# Antibody Fv design against AlpA

The target was the DNA-binding transcriptional regulator AlpA from Comamonadaceae, or possibly one domain of it. Its site was a mostly helical surface that mixed hydrophobic side chains with acidic and polar ones.

Target sequence: MKRKEEAQIKEDQPMPSPTMPRLLTLEQVLELTTISRSTWYRGVKARVYPQAVKISARRRAWREDQIARLVA

Starting Fv: VH: EVQLVESGGALVQPGRSLRLSCAASGFPFRFYPMHWVRQAPGKGLEWVSGIDKSGTPLGYADSVKGRFTISRDNAKNSLYLQVNSLRAEDTALYYCVKGKPIRIGPDGIGDVLDYWGQGTLVTVSS VL: DIVMTQFPLSLPVTPGEPASISCRSSQSLVNSDGYNLLDWYLQKPGQSPQLLIYLASNRFSGVPDRFSGSGSGTDFTLKISRVEAEDVGVYYCMQFFGGRTFGQGTRLEIK

This is the structural model for those sequences.
Amino acid sequence: MKRKEEAQIKEDQPMPSPTMPRLLTLEQVLELTTISRSTWYRGVKARVYPQAVKISARRRAWREDQIARLVA
Amino acid sequence: EVQLVESGGALVQPGRSLRLSCAASGFPFRFYPMHWVRQAPGKGLEWVSGIDKSGTPLGYADSVKGRFTISRDNAKNSLYLQVNSLRAEDTALYYCVKGKPIRIGPDGIGDVLDYWGQGTLVTVSS
Amino acid sequence: DIVMTQFPLSLPVTPGEPASISCRSSQSLVNSDGYNLLDWYLQKPGQSPQLLIYLASNRFSGVPDRFSGSGSGTDFTLKISRVEAEDVGVYYCMQFFGGRTFGQGTRLEIK
């Protein structure tokens, strides 16, 4: 049974990790949360879900630790 | 990309014990339920046990209850099956299997068996 | 325990023709939210099983659209619209409503 936690306290930017953060692709995030792409991005825009980290000009990812808290 | 490599299968006498291992890579292991499924030679598939992402067993087949223990080590990306008091009927190829979370209701999450290893053979013979 | 019964157990098919495999459970597999907790797997000769269909009717990623699943409650069907040589193997249904239980398998062969 998946549990959801609100990520709204972490609003503007992800906090820097003290080491290199492990990252998840969008496809991995959608699989783990079982949330549709459109709902996910709507929640990101509304700051209900964690903000993406740009890993290149065209690639985005999400911090593993933030997703872990969301799907705990 | 996803890889599941089982090991620890052997030829053993009845009453002995083995520890089966599965090394996982190519996916964020700690987020996924994992399973063991076995197949006796020339026979069908039998689910043996599963374990959730936190390390809580999901259950055991009646045929193995009290003798088999599933566990995982998320730091090592590894799944284990301790198989004790082995019997001839435990002879089988043991598959390590990845679960994929799927939605089965507004608050309900189940999982499907989306990737299977090649298996490790346990033969129990006197 | 939930018993899963498949029929036929052996299914010889001419290439290009359709095939139909049935799976019956000893109790309903519909959960409180209306989902049928029934999956289909294929084990090709010498290979590990692979997921084909989940929740009775959803094709898994990469599965050709000639495969379809249907049914609800206690009666489920896997159909192959035009059998190809690569479809040879043993097909298993599996319930996950209570524990996990496979059917005994249906061996599909080219005759």

Residues are numbered sequentially along each chain, not by an antibody scheme. H: and L: mark the binder's heavy and light chains, and residues without a prefix belong to the target. All structures and binding effects here were computed, and experiments would be needed to confirm them.

Round 1. The change was R to H at position 103, in CDR-H3. The starting design had no reliable placement on the target, so the contacts of H:R103 were unknown. Upon this change, the complex was predicted to form less readily, and arginine was kept. The variant could not be placed reliably either. Histidine is shorter than arginine and mostly neutral, but there were no contacts to explain the loss.

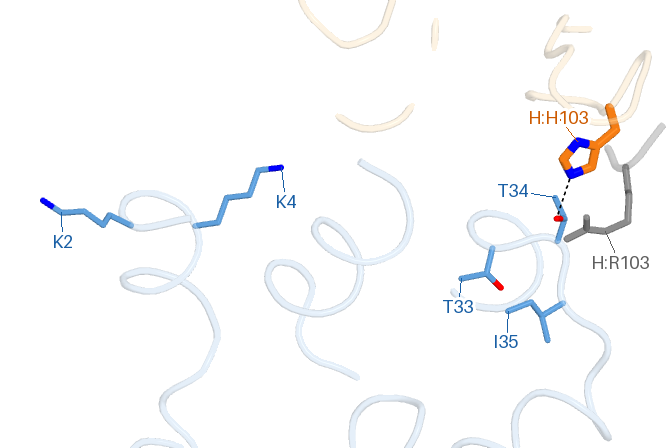
R to H at heavy-chain position 103, with the old side chain in gray, the new one in orange and target K2, K4, T33, T34 and I35 in blue. These views use one predicted model apiece and draw its polar contacts as dashes; only those that persist from model to model count as bonds in the text.

Round 2. The change was P to Y at position 28, in CDR-H1, where H:P28 likewise had no known partner. What it did, in the prediction, was reduce binding, so the starting design remained the best design so far. The placement was still uncertain. Proline restricts the backbone, and replacing it may have loosened the loop.

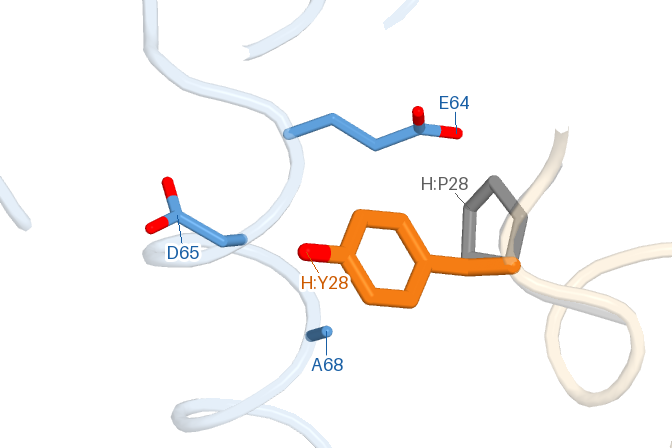
P to Y at heavy-chain position 28 near target E64, D65 and A68, with the old binder laid onto the new pose.

Round 3. The change was F to L at position 31, in CDR-H1, with no contacts established for H:F31. Set against the best design so far, the variant was predicted to bind tighter, and the change was carried forward. The Fv now took up a defined position, with H:L31 resting against target L32, E64 and A68. Leucine is hydrophobic like phenylalanine but smaller, and it probably fitted this patch of helix surface better than the rigid ring.

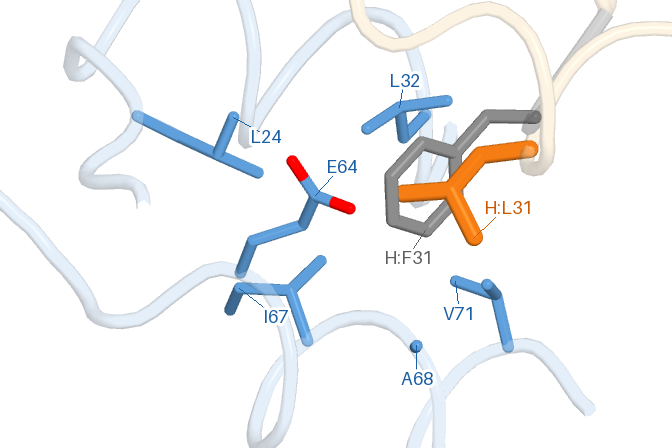
F to L at heavy-chain position 31, with target L24, L32, E64, I67, A68 and V71.

Round 4. The change was P to Y at position 101, in CDR-H3. H:P101 had only grazed target E31, L32 and T34. The change greatly weakened predicted binding and was dropped. The variant had no dependable position on the target. Since the proline's contacts were so light, its value may have lain in shaping the loop, or there may have been no room for a tyrosine ring.

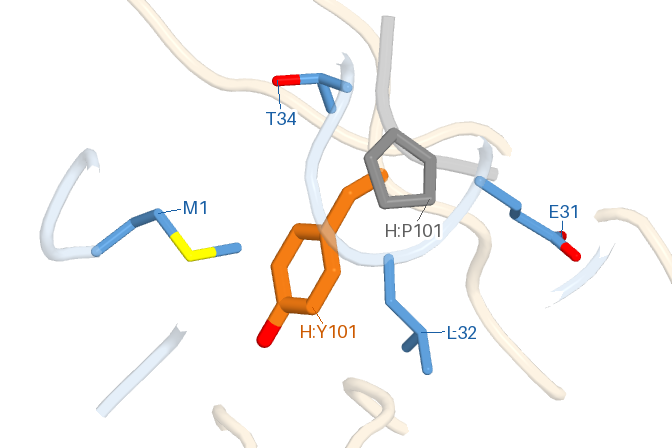
P to Y at heavy-chain position 101, with target M1, E31, L32 and T34.

Round 5. The change was R to Y at position 103. In the best design so far, H:R103 made a hydrogen bond to target T34, a loop residue. What the change produced was much weaker computed binding, and arginine stayed. No new contacts could be assigned. Tyrosine can also form hydrogen bonds, but its stiff ring probably could not reproduce the geometry of the flexible arginine.

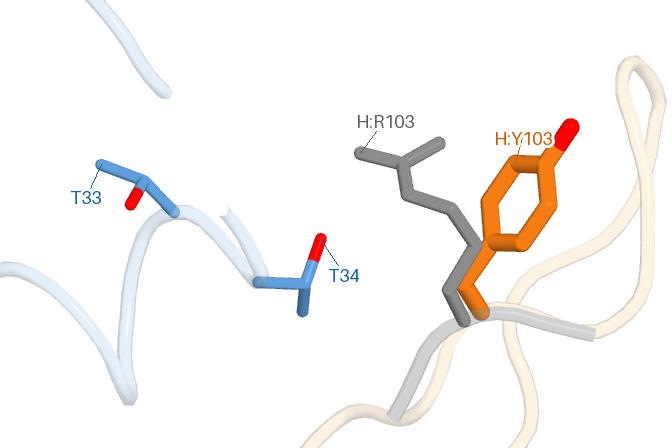
R to Y at heavy-chain position 103 near target T33 and T34, with the variant laid onto the earlier design's pose.

Round 6. The change was P to K at position 28, where H:P28 now lay against target L24. With lysine there, the complex was predicted to form far less readily, and the change was discarded. The Fv lost its defined placement. A long, charged side chain was probably a poor substitute for a compact nonpolar ring beside a leucine.

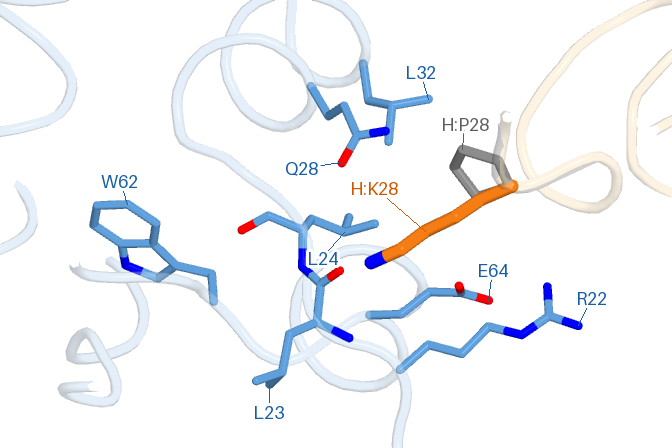
P to K at heavy-chain position 28 near target R22, L24, Q28 and E64, with the variant laid onto the earlier design's pose.

Round 7. The change was R to L at position 103, replacing the H:R103 that hydrogen-bonded to target T34. What this did was sharply reduce modelled binding, so the best design so far was unchanged. The variant settled into no clear binding mode. Leucine's side chain cannot form hydrogen bonds, and the losses with histidine and tyrosine suggested that arginine's reach or charge mattered as well.

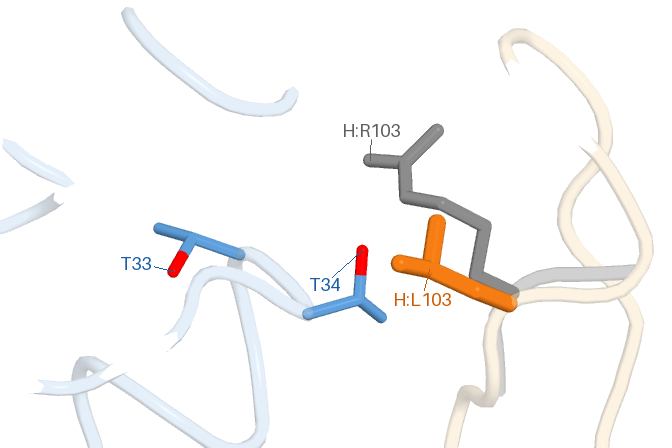
R to L at heavy-chain position 103 near target T33 and T34, with the variant laid onto the earlier design's pose.

Round 8. The change was K to S at position 100, in CDR-H3, where H:K100 leaned against target E31. Compared with the best design so far, the variant was predicted to bind far more weakly, and it was set aside. Its position on the target was unresolved. Serine was probably too short to keep the contact, and it removed a positive charge next to the glutamate.

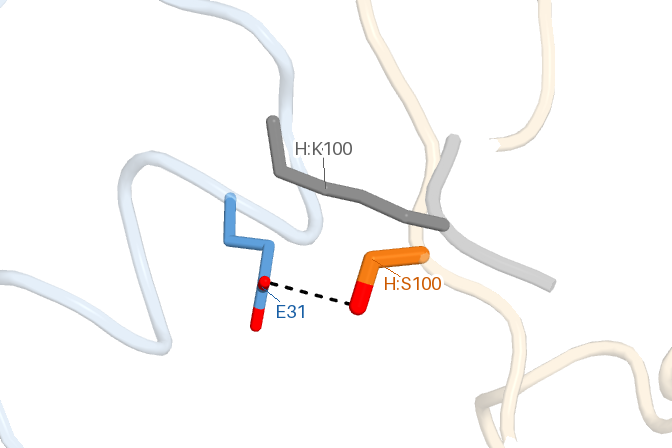
K to S at heavy-chain position 100, with target E31.

Round 9. The change was K to F at position 53, in CDR-H2. H:K53 had lain against target V71 and made a hydrogen bond to its backbone. The change severely weakened predicted binding, and lysine was retained. No trustworthy contacts emerged. Phenylalanine could in principle pack against valine, but its ring has no hydrogen-bond donor, which may explain the loss.

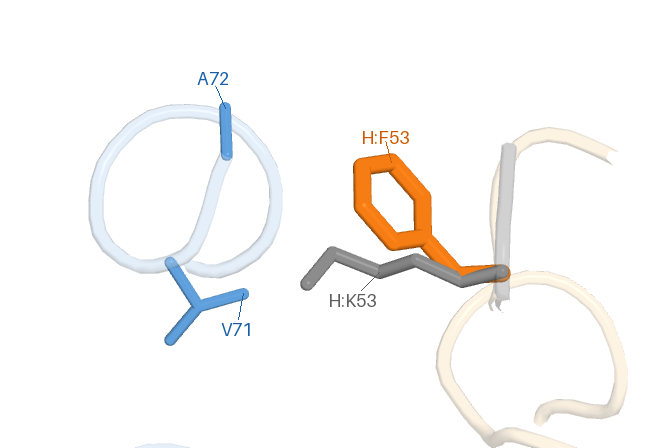
K to F at heavy-chain position 53 near target V71 and A72, with the variant laid onto the earlier design's pose.

Round 10. The change was P to D at position 28, again at the contact between H:P28 and target L24. It produced much weaker expected binding, and proline stayed. The variant could not be placed with confidence. Aspartate might have been repelled by target E64, but aromatic and positive residues had also done worse here, so the loss of proline's shape and rigidity was the likelier shared cause.

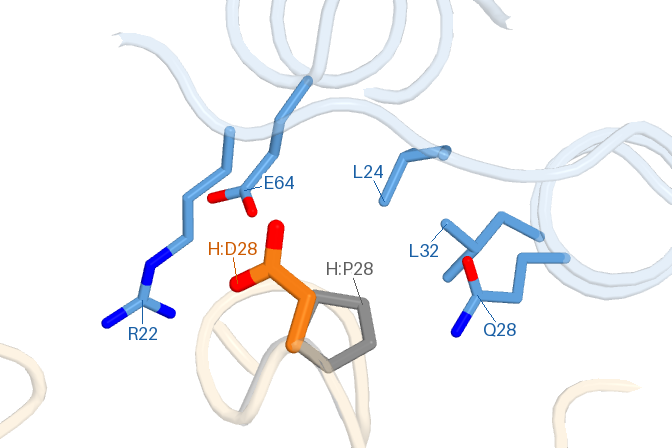
P to D at heavy-chain position 28 near target R22, L24, Q28, L32 and E64, with the variant laid onto the earlier design's pose.

Round 11. The change was K to W at position 53, where H:K53 held target V71 by packing and a hydrogen bond to its backbone. Upon this change, the modelled complex formed far less readily, and the variant was dropped. It had no well-defined pose. Tryptophan does carry a donor, but on a bulky, rigid ring. Both aromatic results suggested that this spot needed a slender, flexible donor, and perhaps a positive charge.

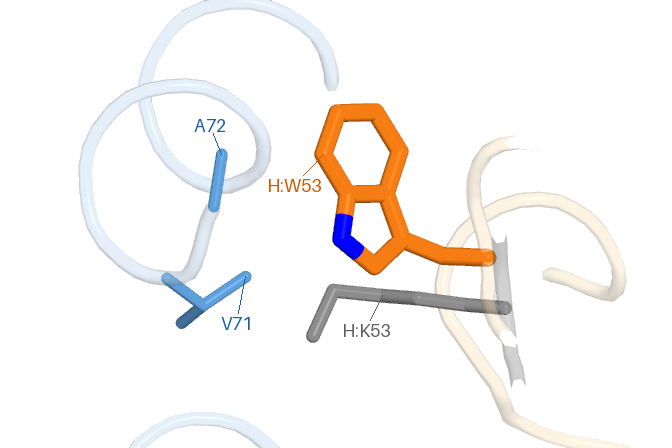
K to W at heavy-chain position 53, with target V71 and A72.

Round 12. The change was P to V at position 33, in CDR-H1. H:P33 had no consistent contact with the target. What the change did was boost predicted binding, and it joined H:L31 in the best design so far. H:V33 made no lasting contact either, but H:P101 now packed against target L32. The effect was probably indirect, with valine allowing the neighbouring loops to settle differently.

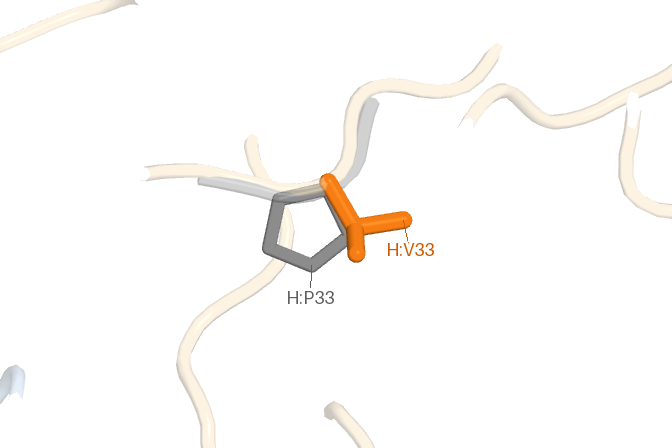
P to V at heavy-chain position 33, with no target residue close enough to be drawn.

Round 13. The change was L to Q at position 31, where H:L31 sat against target L32 and A68. Next to the best design so far, the variant was computed to bind far more weakly, and leucine was kept. The placement became uncertain again. Glutamine is close to leucine in size but polar. Together with the phenylalanine comparison, this suggested that the patch preferred a medium-sized aliphatic side chain.

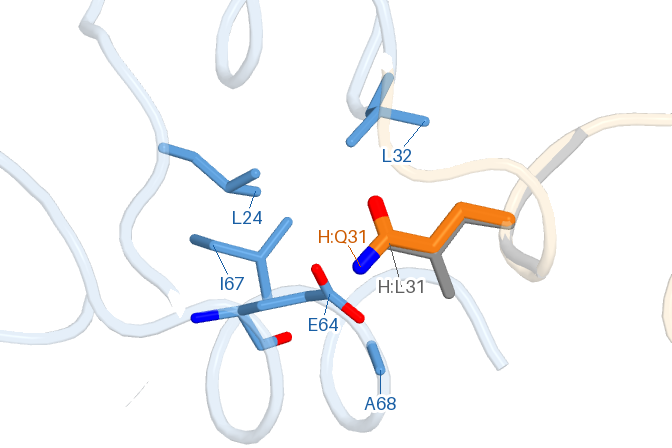
L to Q at heavy-chain position 31 near target L24, L32, E64, I67 and A68, with the variant laid onto the earlier design's pose.

Round 14. The change was G to S at position 26, in CDR-H1, where H:G26 only brushed target Q28. It had essentially no effect on predicted binding and was not carried forward. H:S26 touched the same residue just as lightly. The position probably lay at the rim of the interface, where a small side chain made little difference.

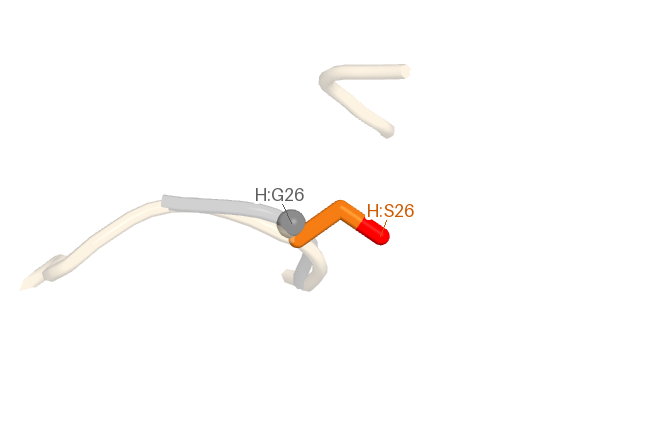
G to S at heavy-chain position 26, with no target residue close enough to be drawn.

Round 15. The change was K to R at position 100, where H:K100 still rested against target E31. What it produced was tighter predicted binding, and it was adopted. H:R100 kept the packing and added a salt bridge to the same glutamate. Arginine's longer reach and broad charged tip probably met the carboxylate better than lysine did, in a way serine could not.

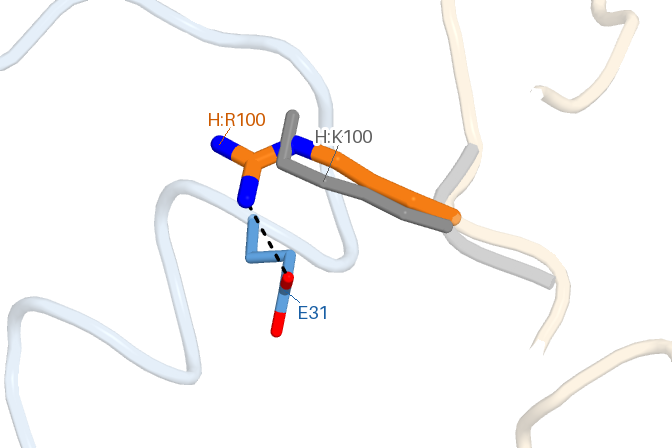
K to R at heavy-chain position 100, with target E31.

The overall best design carried three heavy-chain changes: F to L at position 31, P to V at position 33 and K to R at position 100. It was predicted to bind far better than the starting design, with moderate confidence in the modelled interface.

Final Fv: VH: EVQLVESGGALVQPGRSLRLSCAASGFPFRLYVMHWVRQAPGKGLEWVSGIDKSGTPLGYADSVKGRFTISRDNAKNSLYLQVNSLRAEDTALYYCVKGRPIRIGPDGIGDVLDYWGQGTLVTVSS VL: DIVMTQFPLSLPVTPGEPASISCRSSQSLVNSDGYNLLDWYLQKPGQSPQLLIYLASNRFSGVPDRFSGSGSGTDFTLKISRVEAEDVGVYYCMQFFGGRTFGQGTRLEIK

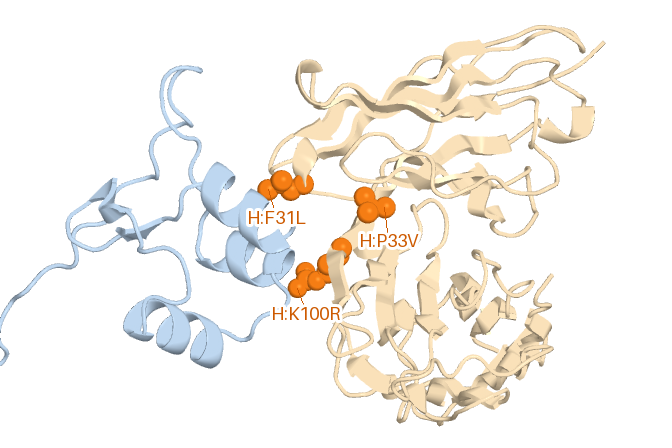
The whole final complex, with the target in pale blue, the binder in pale orange and the side chains that differ from the start as orange spheres.

The predictions favored a heavy-chain interface with compact nonpolar side chains against the target's hydrophobic patch. H:L31 met target L32, E64 and A68, H:P28 met target L24 and E64, and H:P101 met target L32. Away from direct contact, H:V33 was preferred to proline.

Around that patch, they favored long, positively charged side chains: H:R100 for a salt bridge to target E31, H:R103 for a hydrogen bond to target T34, and H:K53 for one to the backbone of target V71. Other contacts were never tested by a change. H:R30 and H:K98 formed salt bridges with target E64 and E31 respectively, and H:Y32 lay against target E31 and L32 while hydrogen-bonding to the glutamate. H:D114 placed a like charge near target E31, a possible liability.

The predictions argued against replacing H:P28 or H:P101, putting phenylalanine or glutamine in place of H:L31, and trading the basic residues at heavy-chain positions 53, 100 and 103 for aromatic or shorter, uncharged ones.